Scientist: The target is a peptidase metallopeptidase domain-containing protein from unclassified Gemmatimonadota.

Target sequence: MVLLARSEIRRRIRASAGLTYLNDIVAASSDSGLHRWDNRRARPVRVYLTAGTVANFQPAFLDAVRSAFQGWEQAGVPVRFALDADSASAEVRFQWRIQFEGERTGQTDLEWDDDGRLTSGVVTLATFDPKGQPLTPDDLRVMAMHEIGHLIGLDHSHDPGDLMYAAPKVRELSPRDIATAQLLYQLAPGTLRAGG

Starting nanobody, numbered sequentially: QVQLVESGGGLVQPGGSLRLSCAASGSKKSNYTMGWYRQAPGEQRESVASMDYYGHPYYADSVKGRFTISRDNAKNTVALQMNSLKPEDTAVYYCHAELGPYNEDEHYWGQGTQVTVSS

Co-folded model of the target and the binder:
Amino acid sequence: MVLLARSEIRRRIRASAGLTYLNDIVAASSDSGLHRWDNRRARPVRVYLTAGTVANFQPAFLDAVRSAFQGWEQAGVPVRFALDADSASAEVRFQWRIQFEGERTGQTDLEWDDDGRLTSGVVTLATFDPKGQPLTPDDLRVMAMHEIGHLIGLDHSHDPGDLMYAAPKVRELSPRDIATAQLLYQLAPGTLRAGG
Amino acid sequence: QVQLVESGGGLVQPGGSLRLSCAASGSKKSNYTMGWYRQAPGEQRESVASMDYYGHPYYADSVKGRFTISRDNAKNTVALQMNSLKPEDTAVYYCHAELGPYNEDEHYWGQGTQVTVSS
């Protein structure tokens, strides 16, 4: 039963190549699997989103994060997020820092269970870019949208036209970003290795 | 919990190369940042290199340009290619995994593998 389901999932992923990059995500993933939230339309993922205390933090950054979540919801991803959870009840937390070492402005840390269902996350966003320039609220929105892509289970695209490219060159979700997220959520999470 | 098993240590002459490997297994599943620390006798344990799940590497200044970290998430492995080895690289090298650089509650360590660089 499980082997037949896995082979059909692999077939659908292969057939989607070019329209999605889900095949690249599986190839780069732990246990060659899919990791995503499960059953979260009626039971929203609880998110602790609070103001930062670091330099260049602006209240508008919270609205930028909220807009980034809306972008993925409008793309039809079947995960709801409640952005008003307190720290004790949250499954996902946002953190702020001034800057990352290296060439990035965000990081998403995730945990998942043996069936590939995401169980918790931490998203860290910088308020300055790697060159020390302050980020604007729209810069922050784009970076948050990229990190929320990781939060929902995506990895990087190899196409600079996609928002999930490792160093984003665009400011909006591409058709491939949308199609990849939609396909991910049509498929059962977990390993796609034969025989386990 | 996460178990880390290192391999690849040994004795090598100055200027030589070694490749360390580390395999992760266990019940906790995460997009760990994985990497390598080292400790020489009488010294504090120090970070050598790390790589997040998405492939962003970080290197200590003392090894930059000589060491290369890589990882294979499908196999849950991380490797450290060490070139142009010097006597000061002599240490026990520990594989390390942590759930993100800002979540310090969960750190996992391997048993360590000895690297000795001497004539």

Colleague: Every structure and effect on binding here comes from computation, not experiment.

Scientist: In round one, do the nanobody replacements D52->S and Y54->R improve recognition of the target?

Colleague: No, predicted recognition worsens sharply. In CDR2, D52 forms a salt bridge with target R104, and Y54 lies against target H150, D155 and H156. The variant has no reliable placement. Losing the charge pair may matter, but the replacements can't be separated.

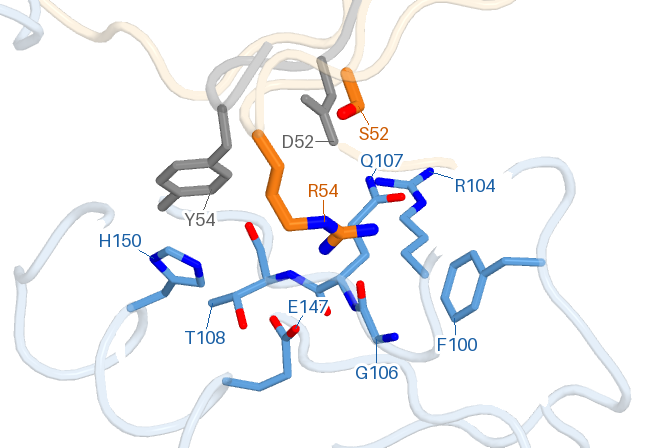
D52->S and Y54->R overlaid on the earlier pose near target R104 and H150, with old side chains gray, new ones orange and target residues blue. These views use one predicted model apiece and draw its polar contacts as dashes; only those that persist from model to model count as bonds in the text.

Scientist: Are K29->S, Y54->A, Y58->I and N103->I bad news for binding?

Colleague: Yes, predicted binding suffers badly, and the docking is uncertain. K29 in CDR1 lies along target W112, while Y58 and N103 only graze the target. Shortening K29 and Y54 plausibly removes useful contact.

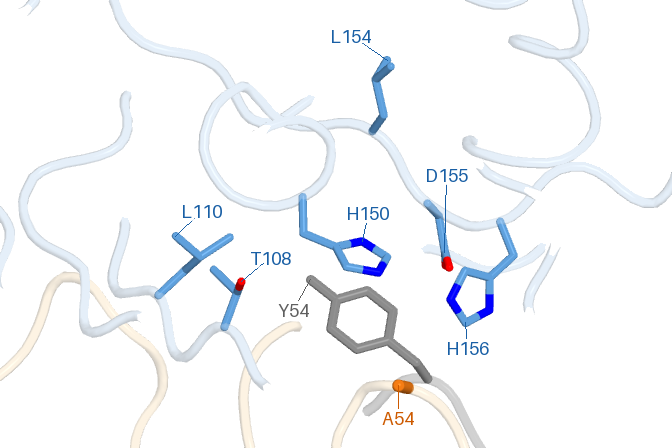
Y54->A overlaid near target H150, D155 and H156.

Scientist: Would N31->I with L99->R count as affinity-maturing?

Colleague: No, predicted affinity erodes severely, leaving no trustworthy complex. N31 in CDR1 hydrogen-bonds to the backbone of target T108 and L110, which an isoleucine side chain cannot do. L99 in CDR3 touches target D109 and E111, and its share of the loss is unclear.

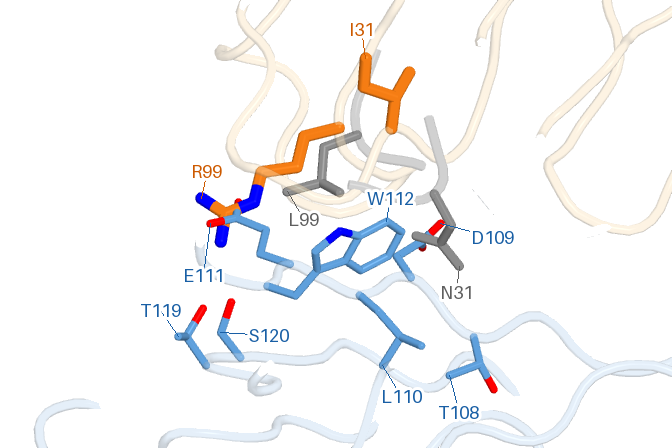
N31->I and L99->R overlaid near target T108 through W112.

Scientist: Do S30->N, P57->T, P101->R and Y102->F make the binder stickier?

Colleague: Yes, it's predicted to be stickier, and this becomes the baseline. In CDR3, P101 rested against target Q107, whereas R101 forms a salt bridge with target E111. Losing its hydroxyl, residue 102 moves from target R97 and T124 to V92 and R93. N30 trades a bond to the target's L110 backbone for contact with E111, and T57 only brushes the target. The new charge pair may help, though credit is shared.

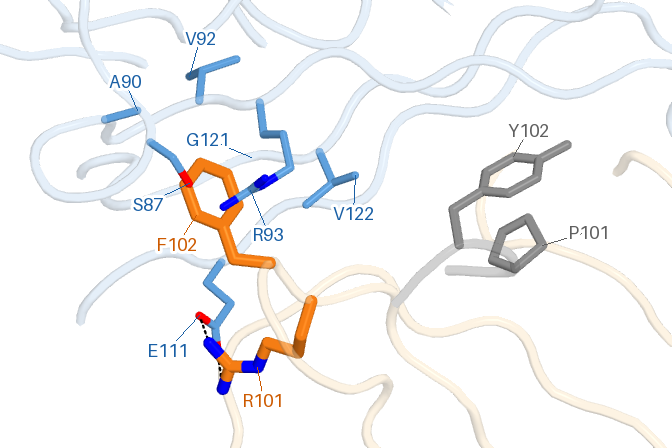
P101->R and Y102->F near target V92, R93 and E111, with the old binder overlaid on the new pose.

Scientist: Does recognition improve with Y53->I, Y58->F, R101->L and F102->L?

Colleague: No, predicted recognition falls steeply, with no dependable pose. Leucine can't keep R101's salt bridge, and isoleucine can't reproduce Y53's hydrogen bond to the backbone of target S30. Either could contribute.

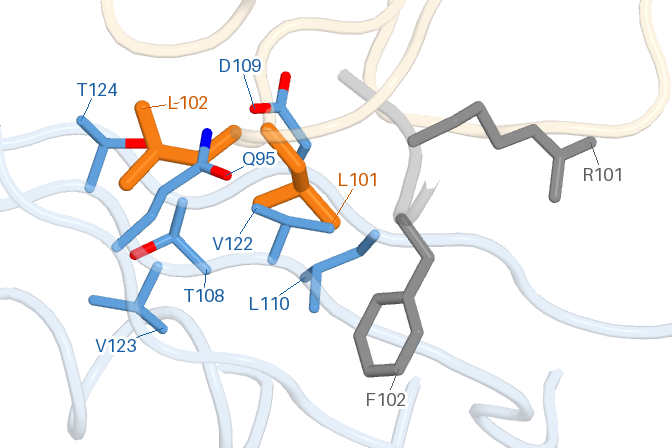
R101->L and F102->L overlaid near target D109 and V122.

Scientist: Real talk, is N31->T with L99->R bad news?

Colleague: No, the prediction is neutral, so the baseline stays. T31 keeps the hydrogen bonds to target L110 but loses the one to T108, while R99 gains a salt bridge with target E111. This suggests isoleucine was the problem in round three, although the baseline differs.

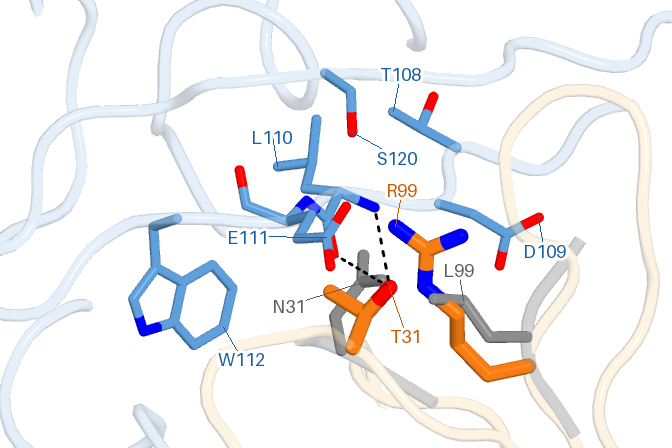
N31->T and L99->R near target L110, E111 and W112.

Scientist: Would N31->T with G100->I mature affinity?

Colleague: Yes, predicted affinity matures, and both carry forward. T31 again holds the target's L110 backbone. In CDR3, G100 scarcely reached target D109 and V122, but isoleucine settles against both, probably filling spare room. F102 also gains a backbone hydrogen bond with target R93, while L99 loses its contacts.

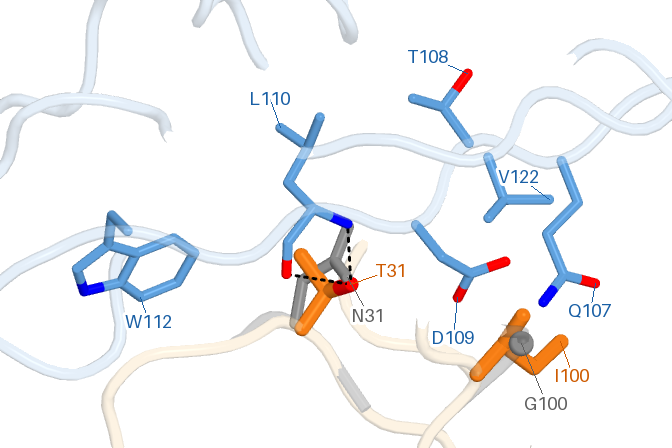
N31->T and G100->I near target D109, L110 and V122.

Scientist: Is it stickier with K29->W, Y54->Q, I100->K and F102->E?

Colleague: No, it's predicted to be far less sticky, with no convincing placement. K29 loses the charge that pairs with target D114 in the baseline. Charges also replace I100 and F102, whose nonpolar contacts with target V122 and V92 may be missed.

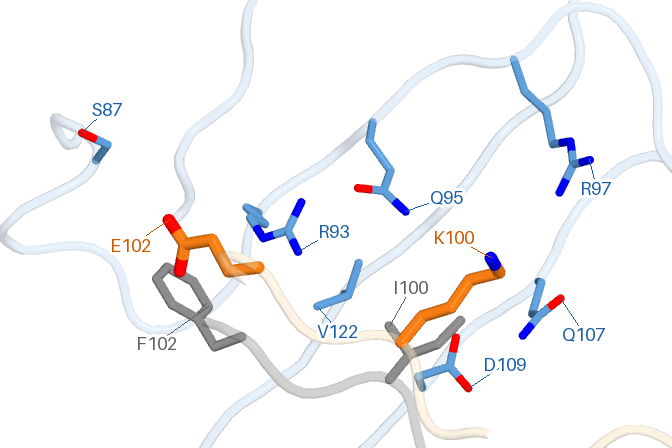
I100->K and F102->E overlaid near target R93, D109 and V122.

Scientist: Do K29->R, Y53->R and N103->G improve recognition?

Colleague: No, predicted recognition is much worse. R29 keeps lysine's contacts, including the salt bridge to target D114, and G103 is peripheral. R53 still touches target W112 but loses the hydrogen bonds and packing with target S30, making it the likeliest cause.

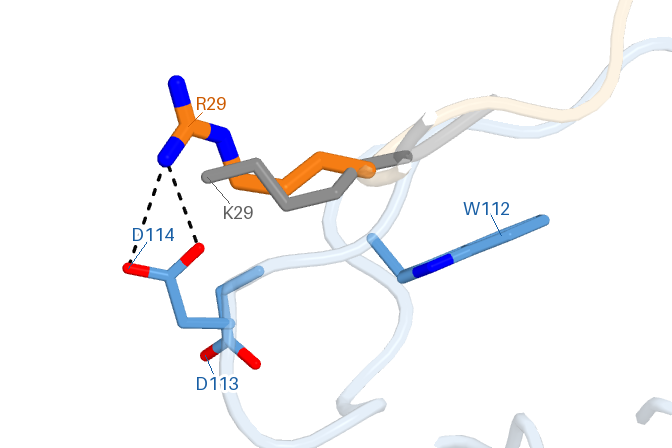
K29->R near target W112, D113 and D114.

Scientist: Are Y54->G and I100->H bad news?

Colleague: Yes, predicted binding suffers heavily, and the pose is unresolved. Glycine has no side chain to offer target H150 and D155, and the more polar histidine may suit target V122 less than isoleucine does.

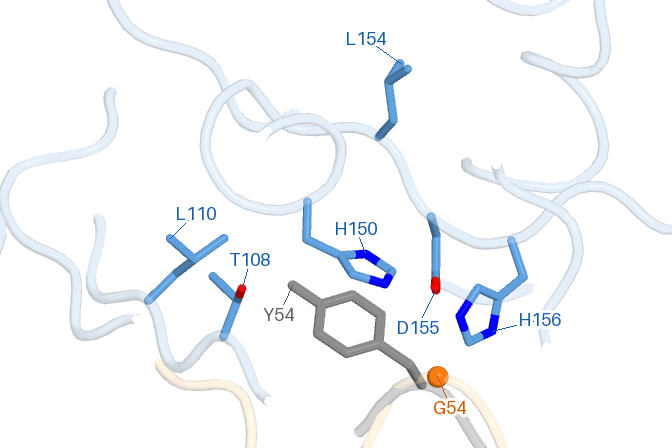
Y54->G near target H150, D155 and H156.

Scientist: Would Y54->M with F102->D be affinity-maturing?

Colleague: No, modelled affinity erodes greatly, without a credible complex. F102 covers target A90 through R93. Aspartate would put a short, charged group on a stretch that includes the acidic E91, although M54 could also be responsible.

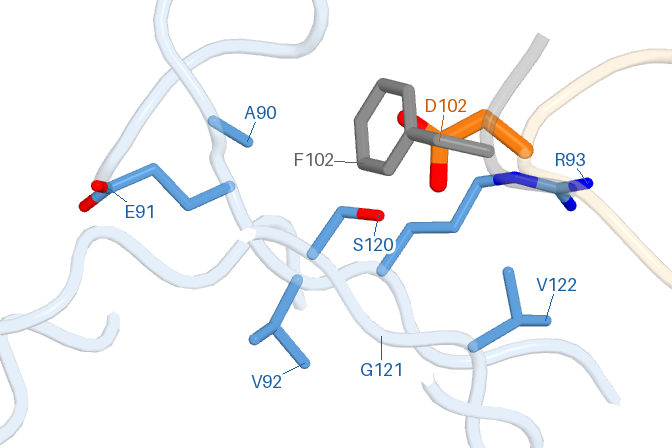
F102->D overlaid near target A90 through R93.

Scientist: Do K29->L and N30->K make it stickier?

Colleague: No, it's expected to be less sticky. L29 keeps the backbone bond to target W112 and the surrounding contacts, but loses the salt bridge to D114. K30 touches target E111 without forming a salt bridge, so nothing obvious compensates.

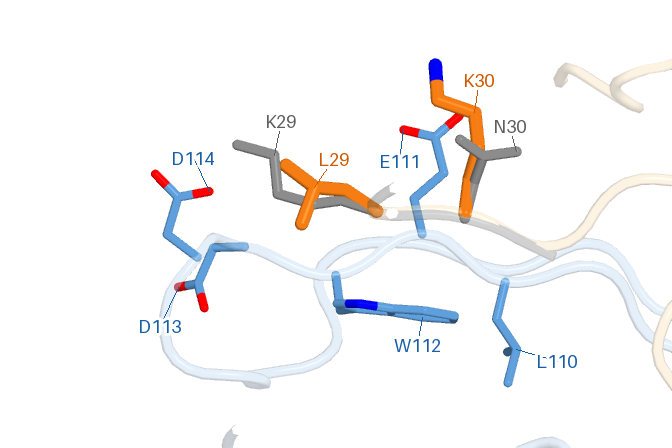
K29->L and N30->K near target E111, W112 and D114.

Scientist: Do N30->D, Y32->W and Y53->V give better recognition?

Colleague: No, predicted recognition drops sharply, and the docking is unreliable. D30 would put a negative charge beside target E111, and valine lacks Y53's ring and hydroxyl. Y32 has no lasting target contact, so the tryptophan's role is unclear.

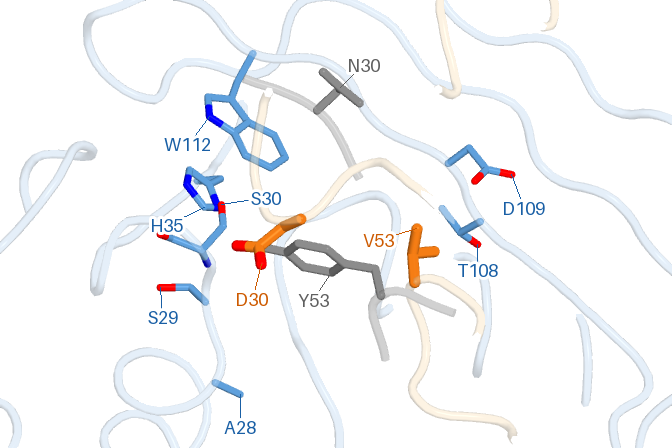
N30->D and Y53->V overlaid near target S30 and W112.

Scientist: Are Y54->S and T57->S bad news for binding?

Colleague: No, predicted binding is about level, and the baseline stays. S54 exchanges the ring's packing for a hydrogen bond with target D155 and keeps the backbone bond to H156. S57 remains marginal. So a ring at 54 appears dispensable when a polar bond replaces it.

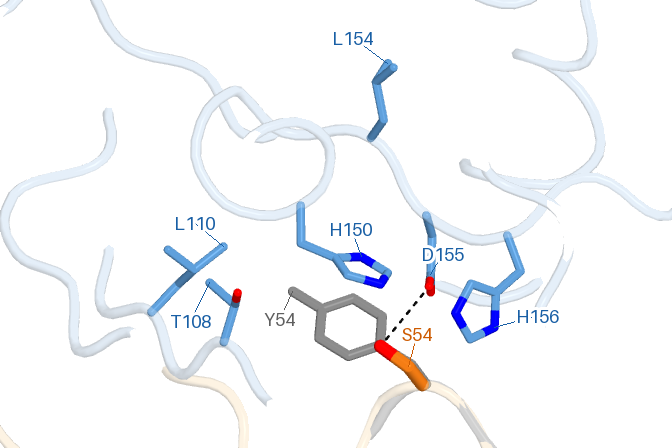
Y54->S near target H150, D155 and H156.

Scientist: Would N30->Q with Y53->F mature affinity?

Colleague: No, predicted affinity erodes. Q30 touches target E111 as before. F53 stays against target W112 but loses its contacts with target S30, hydrogen bonds included. T31 gains a bond to target D109, apparently not enough to offset the missing hydroxyl.

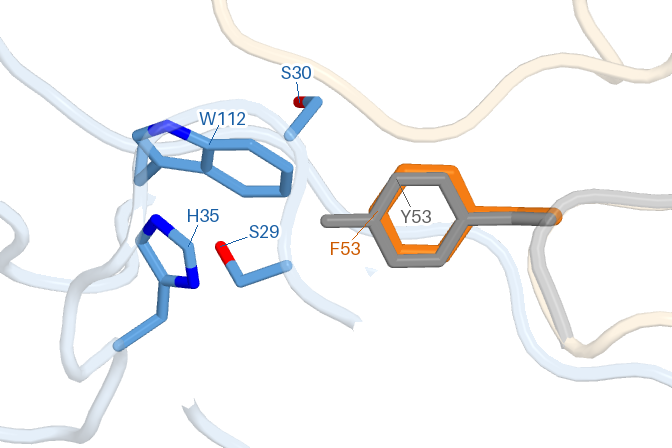
Y53->F near target S30 and W112.

Scientist: Do Y32->N, H56->Y and L99->R make it stickier?

Colleague: Yes, it's predicted to be stickier, and this is the new baseline. In CDR2, H56 touched target R104 and H156. The longer tyrosine keeps both and adds hydrogen bonds to target H146, H156 and the A166 backbone. R99 pairs with target E111 where L99 had lost contact, and residue 32 remains outside the interface. Y56 looks like the main gain, though it isn't isolated.

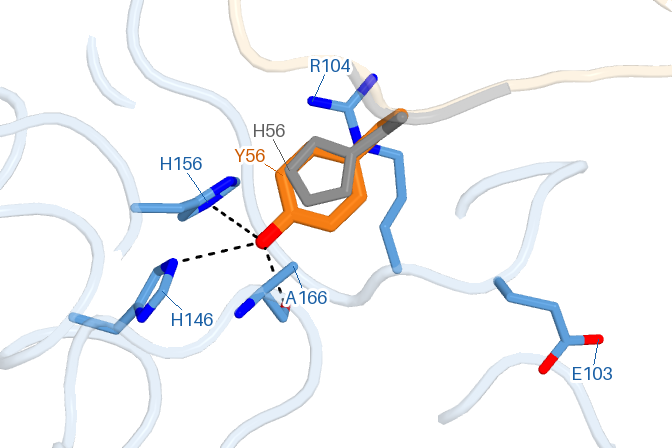
H56->Y near target R104, H146, H156 and A166.

Scientist: Does recognition improve with T31->R, Y58->P and R101->L?

Colleague: No, predicted recognition worsens greatly, with no settled pose. Arginine may crowd T31's place beside target L110 and W112. Proline removes the ring against target E101 and may distort CDR2, and leucine again can't pair with target E111.

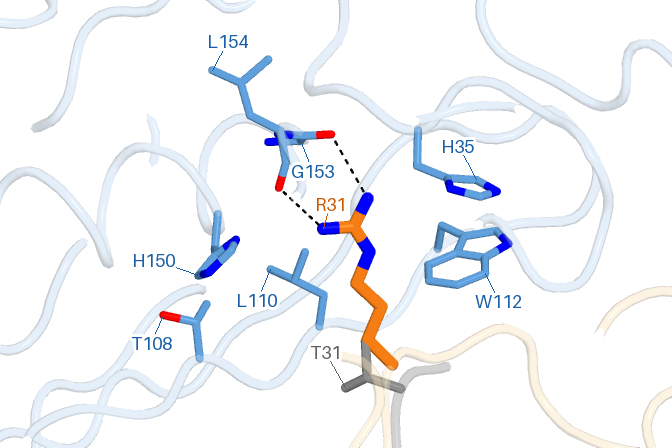
T31->R near target T108, L110 and W112.

Scientist: Are N30->D, Y54->L, Y58->I and I100->F bad news?

Colleague: Yes, predicted binding suffers badly, and the placement is doubtful. D30 may repel target E111. L54 offers target D155 neither a ring nor a hydroxyl, I58 removes the ring beside target E101, and F100 may be too bulky beside target V122. None can be singled out.

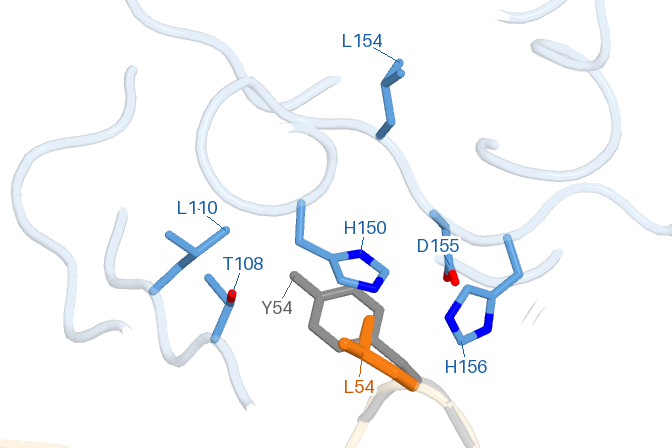
Y54->L overlaid near target H150, D155 and H156.

Scientist: Which design comes out best overall?

Colleague: The one from round sixteen, which has a confidently modelled interface and is predicted to bind far better than the start. It carries S30->N, N31->T, Y32->N, H56->Y, P57->T, L99->R, G100->I, P101->R and Y102->F.

Final sequence: QVQLVESGGGLVQPGGSLRLSCAASGSKKNTNTMGWYRQAPGEQRESVASMDYYGYTYYADSVKGRFTISRDNAKNTVALQMNSLKPEDTAVYYCHAERIRFNEDEHYWGQGTQVTVSS

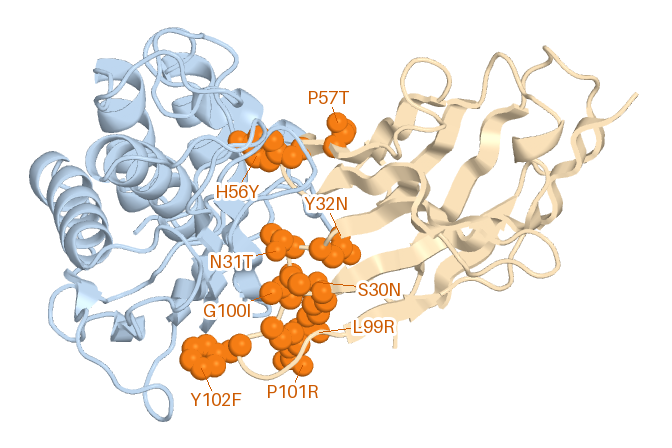
The whole final complex, target pale blue and binder pale orange, with changed side chains as orange spheres.

Scientist: What does this target want from a binder?

Colleague: The predictions favor a CDR1 that hydrogen-bonds to the target backbone at L110 and W112, with a small polar residue at 31 and a positive one at 29 for target D114. In CDR2, they favor D52 opposite target R104, Y53 with its hydroxyl toward target S30, tyrosine or serine at 54, and Y56 reaching target H146 and H156. In CDR3, they favor arginines at 99 and 101 for target E111, isoleucine at 100 against target V122, and phenylalanine at 102 over target V92 and R93.

They disfavor removing those salt bridges, replacing Y53, placing an acid at 30 or 102, and putting isoleucine or arginine at 31. Since the replacements always come in groups, each preference remains an inference.